Mutations in an antibody Fv directed at a Neisseriaceae phage associated protein

Target sequence: MAKQAIAIKHEIEDESTGAVAAYHVIEYVSIDYKYGSATATLNGYVSKKTYEAGRNPLCSHSVTVNALPEDGEVSRAWLYGKAVEQENGQSVFSGAELVEA

Starting Fv, numbered sequentially along each chain: VH: DVQLQESGPSLVKPSQTLSLTCSVTGDSVSKKFWSWIRKFPGNRLEYMGYVYYAGFIFYNPSLKSRISITRDTSKNQYYLDLNSVTTEDTATYYCANFLLEYWGQGTLVTVSA VL: DIVLTQSPATLSVTPGNSVSLSCRASQSINNALHWYQQKSHESPRLLIKYANQLVSGIPSRFRGRGRGTRFRLSINSVETEDFGMYFCQQHYKRPRTFGGGTKLEIK

Backbone model:
């Protein structure tokens, strides 16, 4: 079974607190089937350990993908890849490392 | 710290396939997107494409079906294949990360009979 | 493809003077414009990302500005190590494209 993306590893300093979020998880997705787009909300946690312990996120960021997959469902794995692949500066996650499981 | 190193032949005959390897240290080929770029004589730069796993690949339309970018995650390497080369493919070839922040040293490939 | 037009092609300057390099995009690219320096026999070096964000380790005499279709790279008080080629590059729409470059040379 091929591994799939389950999070984004990327350090982002939260401006309001100065704390650094390093582990980002998609926890909300909205899909616009009429216009063919999806928006993922990624909650940022201090670490994978913090996330797994059920601690609160530090911040959240949204990524919008102006396409839907031709075959198959809009999955979180697909959205993580799209978030990292984004051009035009719309994603703070462009070029970041994917966490796979 | 991230380092990239191109390797491959410096001379390729017309109609053959140009094949290059990028070796990456200090970062993961399997978990990120990686790029190939070339610079022609006369200082013109061309972005050739990027690779990740299936479904997340981009090839510049100017290269159409001639280009293939692949990876070997067990070796932490990725590859450029450019088919049916002509003298117009003579250039310095660079590998780089997705955001073009870290570049290899470049390797000059001359296409000549 | 988005065409980036750099001007001038060559810029001659005496060290200590300031210069400004221009990059014009064939369509709006918002702020997705990056600046590179390339000296002879070296790989490109990223100076400025997203029009105006100075990369860590790049001297503060480099400054980027612009949005939309018109962008400039300024170098205050040019130093001898600044001579070489300068390229703009857009990351707004695939394929990513580069400008033709400006050669900064000693006057």
């Amino acid at each position: 079974m091929a591994k799939q993306a389950i999070a984004i590893k990327h350090e982002i300093e939260d401006e309001s607190t100065g704390a650094v979020a390093a582990y980002h998880v998609i926890e909300y997705v909205s899909i616009d089937y009429k216009y063919g787009s999806a928006t993922a909300t990624l909650n940022g946690y201090v670490s994978k350990k913090t996330y797994e312990a059920g601690r609160n996120p530090l911040c959240s960021h949204s990524v919008t993908v102006n396409a839907l997959p031709e075959d198959g469902e809009v999955s979180r794995a697909w959205l993580y890849g799209k978030a990292v692949e984004q051009e035009n500066g719309q994603s703070v996650f462009s070029g970041a490392e994917l966490v796979e499981a | 710290d991230v380092q990239l190193q191109e390797s491959g032949p410096s001379l390729v005959k017309p109609s053959q396939t140009l094949s290059l390897t990028c070796s990456v240290t200090g970062d993961s080929v399997s978990k990120k997107f990686w790029s190939w770029i070339r610079k022609f004589p006369g200082n013109r730069l061309e972005y050739m494409g990027y690779v990740y796993y299936a479904g997340f690949i981009f090839y510049n339309p100017s290269l159409k079906s001639r280009i293939s970018i692949t990876r070997d995650t067990s070796k932490n390497q990725y590859y450029l294949d450019l088919n049916s080369v002509t003298t117009e493919d003579t250039a310095t070839y660079y590998c780089a990360n997705f955001l073009l922040e870290y570049w290899g040293q470049g390797t000059l490939v001359t296409v000549s009979a | 493809d988005i065409v980036l037009t750099q001007s001038p092609a060559t810029l001659s300057v005496t060290p200590g003077n300031s210069v400004s390099l221009s990059c014009r995009a064939s369509q709006s690219i918002n702020n997705a414009l990056h600046w590179y320096q390339q000296k002879s026999h070296e790989s490109p070096r990223l100076l400025i990302k997203y029009a105006n964000q100075l990369v860590s380790g790049i001297p503060s005499r480099f400054r980027g500005r612009g949005r939309g279709t018109r962008f400039r790279l300024s170098i205050n008080s040019v130093e001898t190590e600044d001579f070489g080629m300068y390229f703009c590059q857009q990351h707004y729409k695939r394929p990513r494209t580069f400008g033709g470059g400006t050669k900064l040379e000693i006057k």

All structures and binding outcomes are computed, and none has been tested by experiment.

Mutant 1 combines heavy K32R (CDR-H1), heavy Y52Q (CDR-H2) and light H91N (CDR-L3). In the baseline, initially the starting Fv, heavy K32 rests against target E97, heavy Y52 contacts target L98 and hydrogen-bonds to target E100, and light H91 hydrogen-bonds to target E87 and the target N88 backbone. Predicted binding is far weaker. No reliable complex emerges, so the cause is unclear, although glutamine may poorly replace a ring lying against leucine.

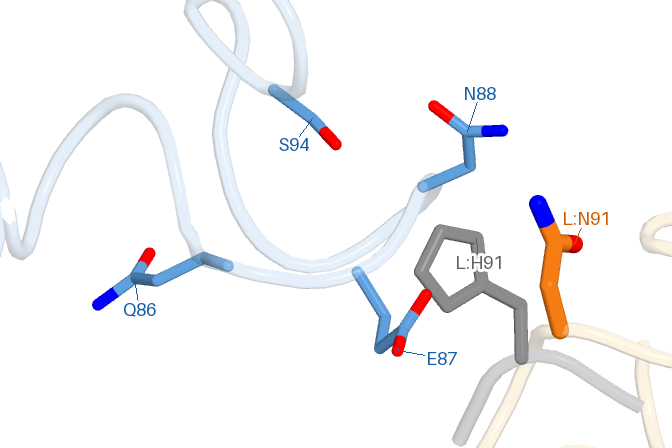
Light H91N near target Q86, E87, N88 and S94, with the old side chain gray, the new one orange and target residues blue. Throughout, dashed lines are the polar contacts of just the one model drawn; the description keeps to bonds found in a majority of the models.

Mutant 2 pairs heavy F33P with light H91S. Heavy F33, in CDR-H1, covers V84 and E85 on a target helix, while light H91 engages target E87 and N88. The mutant is inferior by the score. Proline trades target E85 for G95, and serine bonds to the target E87 backbone but loses N88. Neighboring contacts rearrange, possibly because proline cannot fill the ring's space.

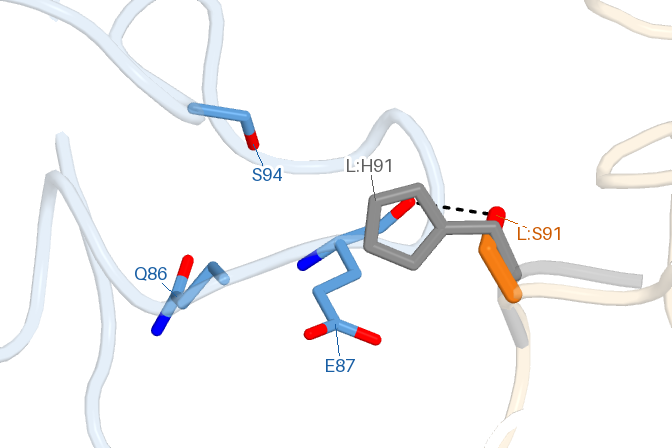
Light H91S beside target Q86, E87 and S94.

Mutant 3 carries heavy F33P, heavy Y52L and light H91S. The original residues meet target V84 and E85, L98 and E100, and E87 and N88, respectively. Predicted affinity is much lower, and the binding mode is uncertain. Only heavy Y52L separates this from mutant 2, suggesting that the tyrosine's ring or hydroxyl helps hold the target strand in this background.

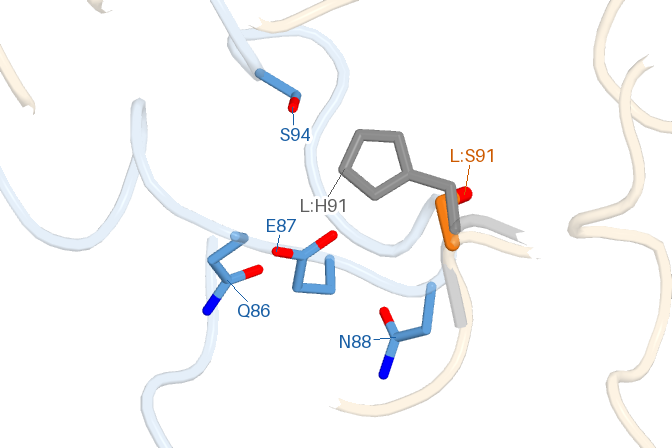
Light H91S, laid onto the earlier design's pose, with target Q86, E87, N88 and S94.

Mutant 4 introduces heavy G55E (CDR-H2), heavy L99N (CDR-H3) and light R96K (CDR-L3). Heavy G55 has no stable contact, heavy L99 touches target G95, and light R96 forms a salt bridge with target E87. Predicted binding is stronger, and all three mutations enter the baseline. The asparagine hydrogen-bonds to target N88 and S94, the lysine keeps the salt bridge, and the glutamate only grazes target W78. Light H91 releases target E87, and light Y92 reaches target Q90. An amide plausibly suits this polar loop better than leucine, though its contribution is not isolated.

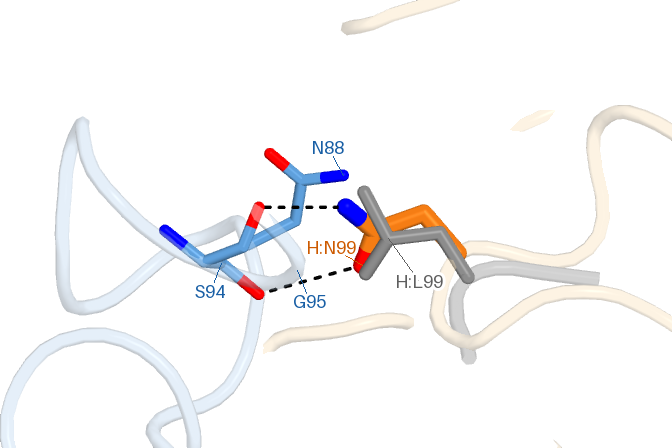
Heavy L99N with target N88, S94 and G95.

Mutant 5 joins heavy N99Y to light Y50F (CDR-L2). Both baseline residues hydrogen-bond to target N88, and heavy N99 also bonds to target S94. The pair is expected to reduce affinity sharply. The model cannot place the Fv with confidence. A bulky ring may crowd the target loop, while phenylalanine lacks the hydroxyl needed for a side-chain hydrogen bond.

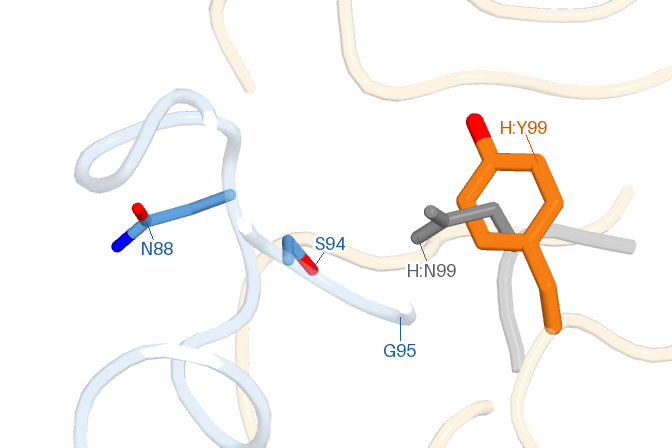
Heavy N99Y near target N88, S94 and G95.

Mutant 6 alters adjacent CDR-H1 residues through heavy K32Y and F33I. The lysine lies against target E97, and the phenylalanine against target V84 and E85. By the score, this mutant is far inferior, with no dependable docking. Removing a positive charge beside a glutamate and reshaping the neighboring hydrophobic contact could both contribute.

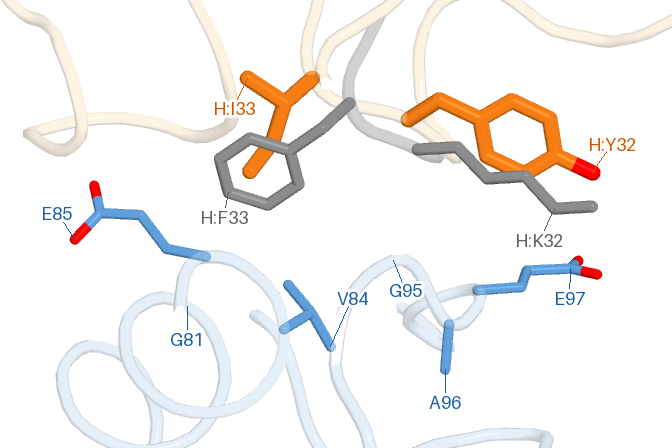
Heavy F33I and K32Y with target G81, V84, E85, G95, A96 and E97.

Mutant 7 combines heavy F33I with light Y92F (CDR-L3). Heavy F33 contacts target V84 and E85, while light Y92 lies against target Q90 and hydrogen-bonds to it through the backbone. Predicted affinity is lower. Isoleucine retains both partners, but the new phenylalanine loses target Q90 and merely brushes target E87 and N88. A backbone bond needs no hydroxyl, so its loss may reflect a loop shift.

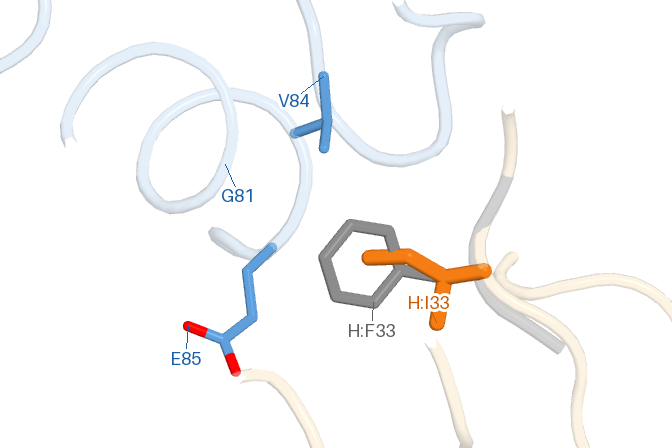
Heavy F33I beside target G81, V84 and E85.

Mutant 8 changes CDR-L3 with light H91S and Y92I. In the baseline, light H91 makes backbone hydrogen bonds with target N88 and G89, and light Y92 engages target Q90. The mutant is superior by the score, and both mutations are carried forward. Serine hydrogen-bonds to target N88 and keeps the G89 backbone pairing, while isoleucine settles against target G89 and preserves the Q90 bond. Light H34 (CDR-L1) also gains a bond to target N88. Smaller side chains probably let the target loop seat more closely.

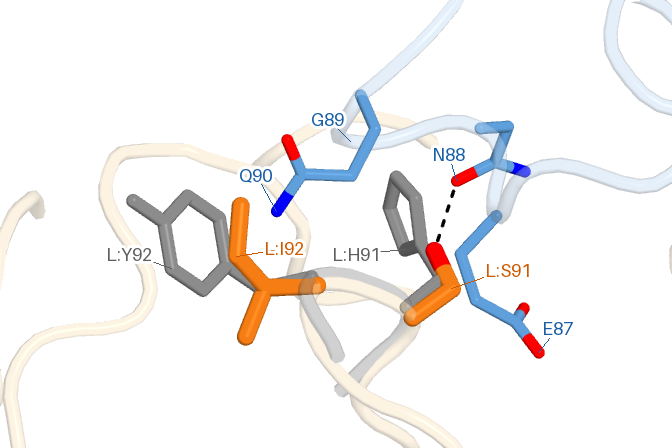
Light H91S and Y92I along target E87, N88, G89 and Q90.

Mutant 9 carries heavy F56L (CDR-H2) and heavy N99Q. Heavy F56 lies on the target helix at W78, G81 and K82, and heavy N99 bonds to target S94 while touching N88. Predicted binding is much weaker, and no trustworthy arrangement is found. Leucine may cover the flat patch around the glycine less well than a ring, and glutamine may place its amide too far out.

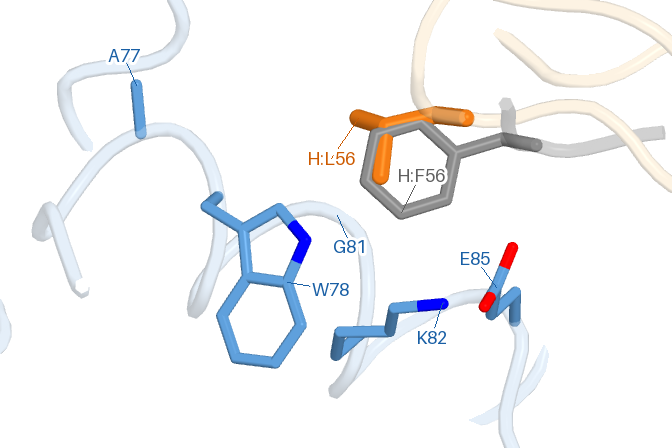
Heavy F56L with target A77, W78, G81, K82 and E85.

Mutant 10 pairs heavy S30W (CDR-H1) with light S91K. Heavy S30 scarcely reaches target E100, whereas light S91 hydrogen-bonds to target N88 and the G89 backbone. These mutations are expected to reduce affinity greatly. The complex is too uncertain to assign contacts, but both add considerable bulk, and lysine may not fit the space beside target N88.

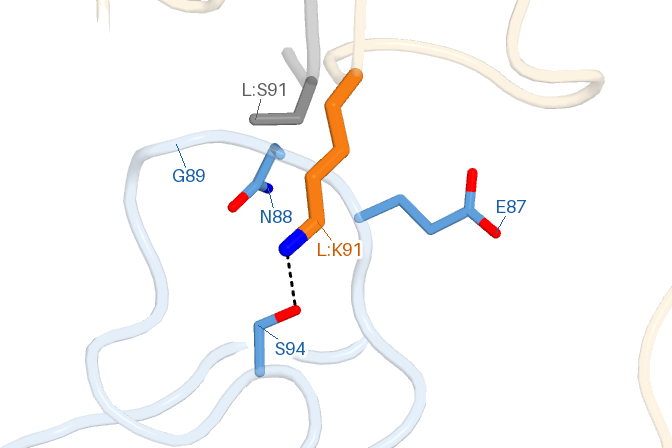
Light S91K near target E87, N88, G89 and S94.

Mutant 11 comprises heavy F33Y, heavy Y50R (CDR-H2) and light Y50G. Heavy F33 contacts target V84 and E85, heavy Y50 hydrogen-bonds to that same glutamate, and light Y50 borders target N88. Predicted affinity is far lower, with the Fv's placement unresolved. Arginine could in principle pair with the glutamate, but any benefit may be outweighed by altered packing there or by losing the light-chain ring.

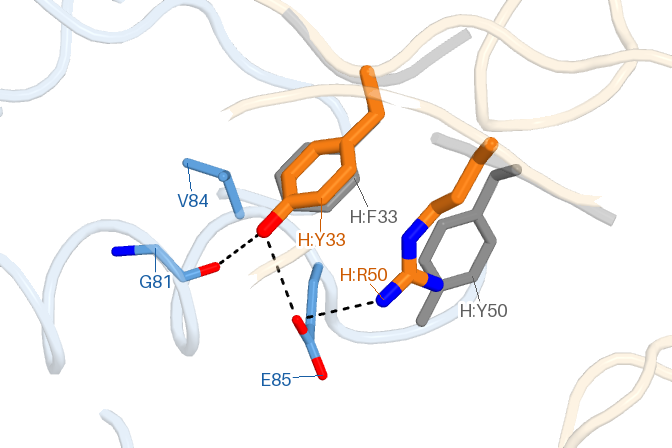
Heavy F33Y and Y50R around target G81, V84 and E85.

Mutant 12 introduces heavy Y52F and light S91Y. Heavy Y52 touches target L98 and bonds to E100, while light S91 bonds to target N88 and G89. The result is inferior by the score. Phenylalanine keeps target L98 but loses the E100 bond. The new tyrosine retains the target G89 backbone pairing, yet neither it nor light H34 bonds to target N88, although light Y50 now does. The net loss of polar contacts is a likely cause.

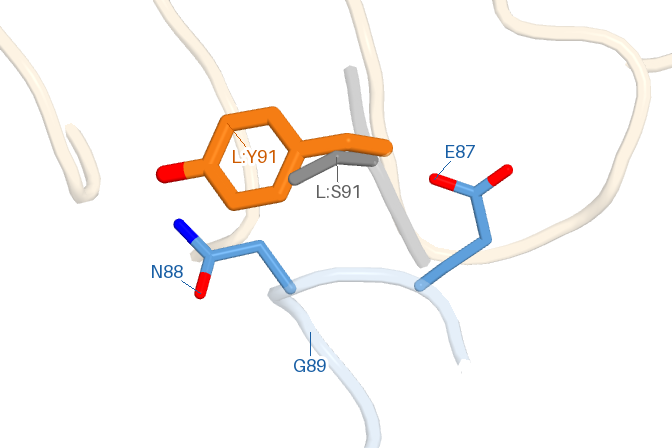
Light S91Y beside target E87, N88 and G89.

Mutant 13 combines heavy Y50F with light Y50W. The heavy tyrosine hydrogen-bonds to target E85, and the light tyrosine rests against target N88. Predicted binding is substantially weaker. Phenylalanine makes only glancing contact with target E85 and E87. Tryptophan spans target N88 and G89, but light H34 loses its N88 bond. New contacts to target E85 from heavy F56 and light R94 apparently cannot compensate.

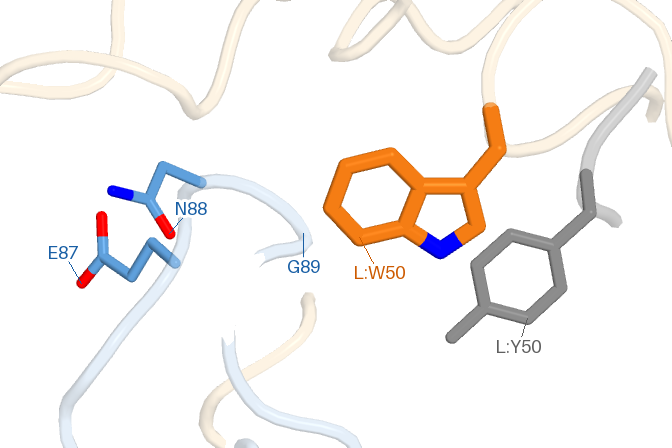
Light Y50W with target E87, N88 and G89.

Mutant 14 contains heavy F98L (CDR-H3) and light K96N. Heavy F98 sits against target E85 and G95, and light K96 forms a salt bridge with target E87. The mutant is far inferior by the score. Leucine keeps both partners, but asparagine makes no lasting contact, and heavy N99, light H34 and light S91 all lose contacts with target N88. The salt bridge may therefore help position the whole target loop, though a role for the leucine cannot be excluded.

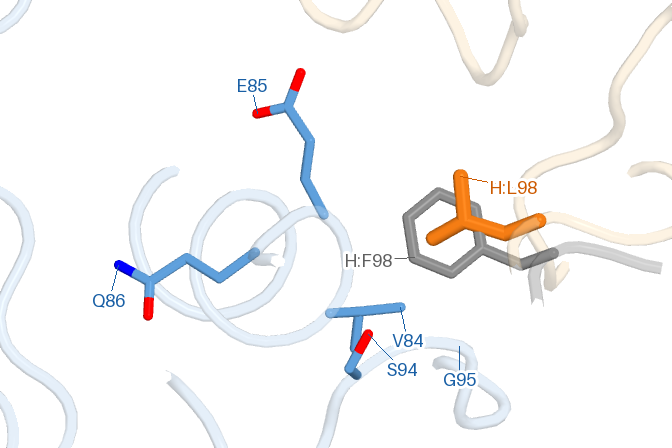
Heavy F98L among target V84, E85, Q86, S94 and G95.

Mutant 15 pairs heavy Y50F with light R94F (CDR-L3). Both baseline residues hold target E85, the tyrosine by a hydrogen bond and the arginine by a salt bridge, and the arginine also touches target E87. Predicted affinity is much lower. The new rings touch target E85 and E87, respectively, but neither polar interaction survives. Contacts with target N88 and G89 also erode, while heavy Y53 gains a bond to target E100. Leaving the E85 carboxylate without these partners is probably costly.

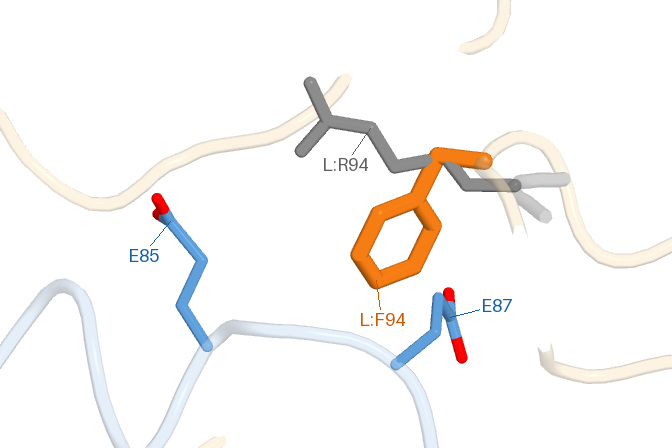
Light R94F near target E85 and E87.

Mutant 16 modifies CDR-H2 with heavy Y53G and A54P. Neither baseline residue contacts the target consistently. The pair is expected to enhance affinity and joins the baseline. The new residues also stay clear of the target, and the only gain is a hydrogen bond from heavy N99 to target N88. Direct contacts do not explain the outcome, but glycine and proline might favor a turn that positions heavy Y52 and F56.

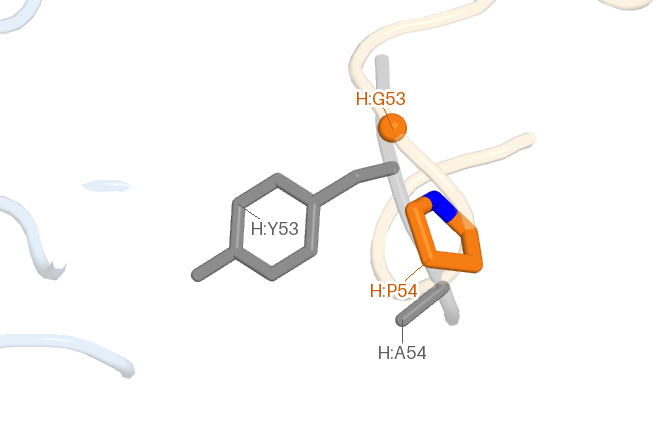
Heavy Y53G and A54P, with no target residue close enough to be drawn.

Mutant 17 carries heavy S30Q and light I92F. Heavy S30 lies at the fringe of target E100, while light I92 contacts target G89 and makes a backbone bond to Q90. Predicted binding is weaker. Glutamine gains a hydrogen bond to target E100, but phenylalanine gives up G89 and Q90 and only skims E87. Heavy N99 and light H34 also release target N88. As in mutant 7, phenylalanine here seems to unsettle the fit against the target loop.

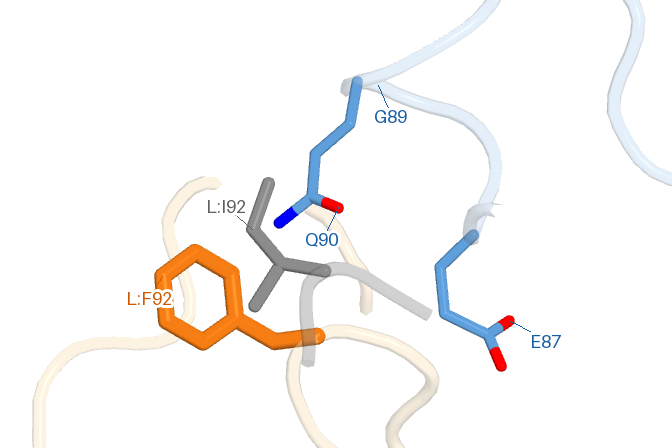
Light I92F with target E87, G89 and Q90.

The best design overall is mutant 16, which has a confidently modeled interface and far stronger predicted binding than the starting Fv. It carries heavy Y53G, A54P, G55E and L99N, with light H91S, Y92I and R96K.

Final sequence: VH: DVQLQESGPSLVKPSQTLSLTCSVTGDSVSKKFWSWIRKFPGNRLEYMGYVYGPEFIFYNPSLKSRISITRDTSKNQYYLDLNSVTTEDTATYYCANFNLEYWGQGTLVTVSA VL: DIVLTQSPATLSVTPGNSVSLSCRASQSINNALHWYQQKSHESPRLLIKYANQLVSGIPSRFRGRGRGTRFRLSINSVETEDFGMYFCQQSIKRPKTFGGGTKLEIK

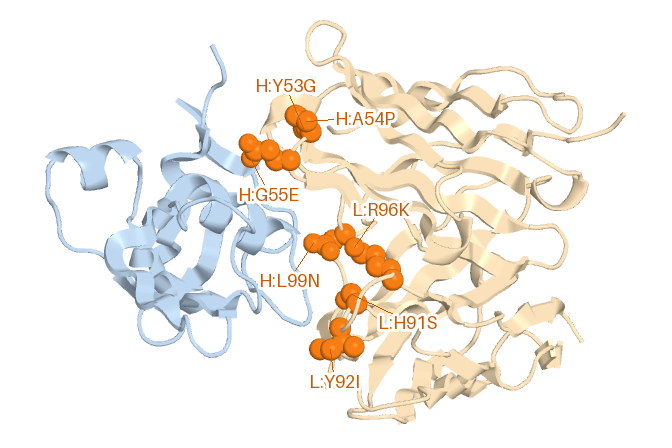
The final complex, with the target pale blue, the binder pale orange and side chains that differ from the start as orange spheres.

The predictions favor a binder that supplies charged and polar partners to target E85 and E87. Heavy Y50 offers a hydroxyl, and light R94 and K96 offer positive charge. The target loop from N88 to S94 suits compact polar residues at heavy 99 and light 91, supported by light H34 and Y50, with isoleucine at light 92. Aromatic rings at heavy 33, 56 and 98 cover the target helix and G95. Along the target strand, heavy K31 and K32 meet E97, and heavy Y52 spans L98 and E100. Glycine and proline are favored together at heavy 53 and 54, outside the contact surface.

The predictions disfavor removing the partners of the target glutamates, replacing those heavy-chain rings, enlarging heavy N99 or light S91, and placing phenylalanine at light 92. Because every mutant combines mutations, these preferences remain inferences about individual positions.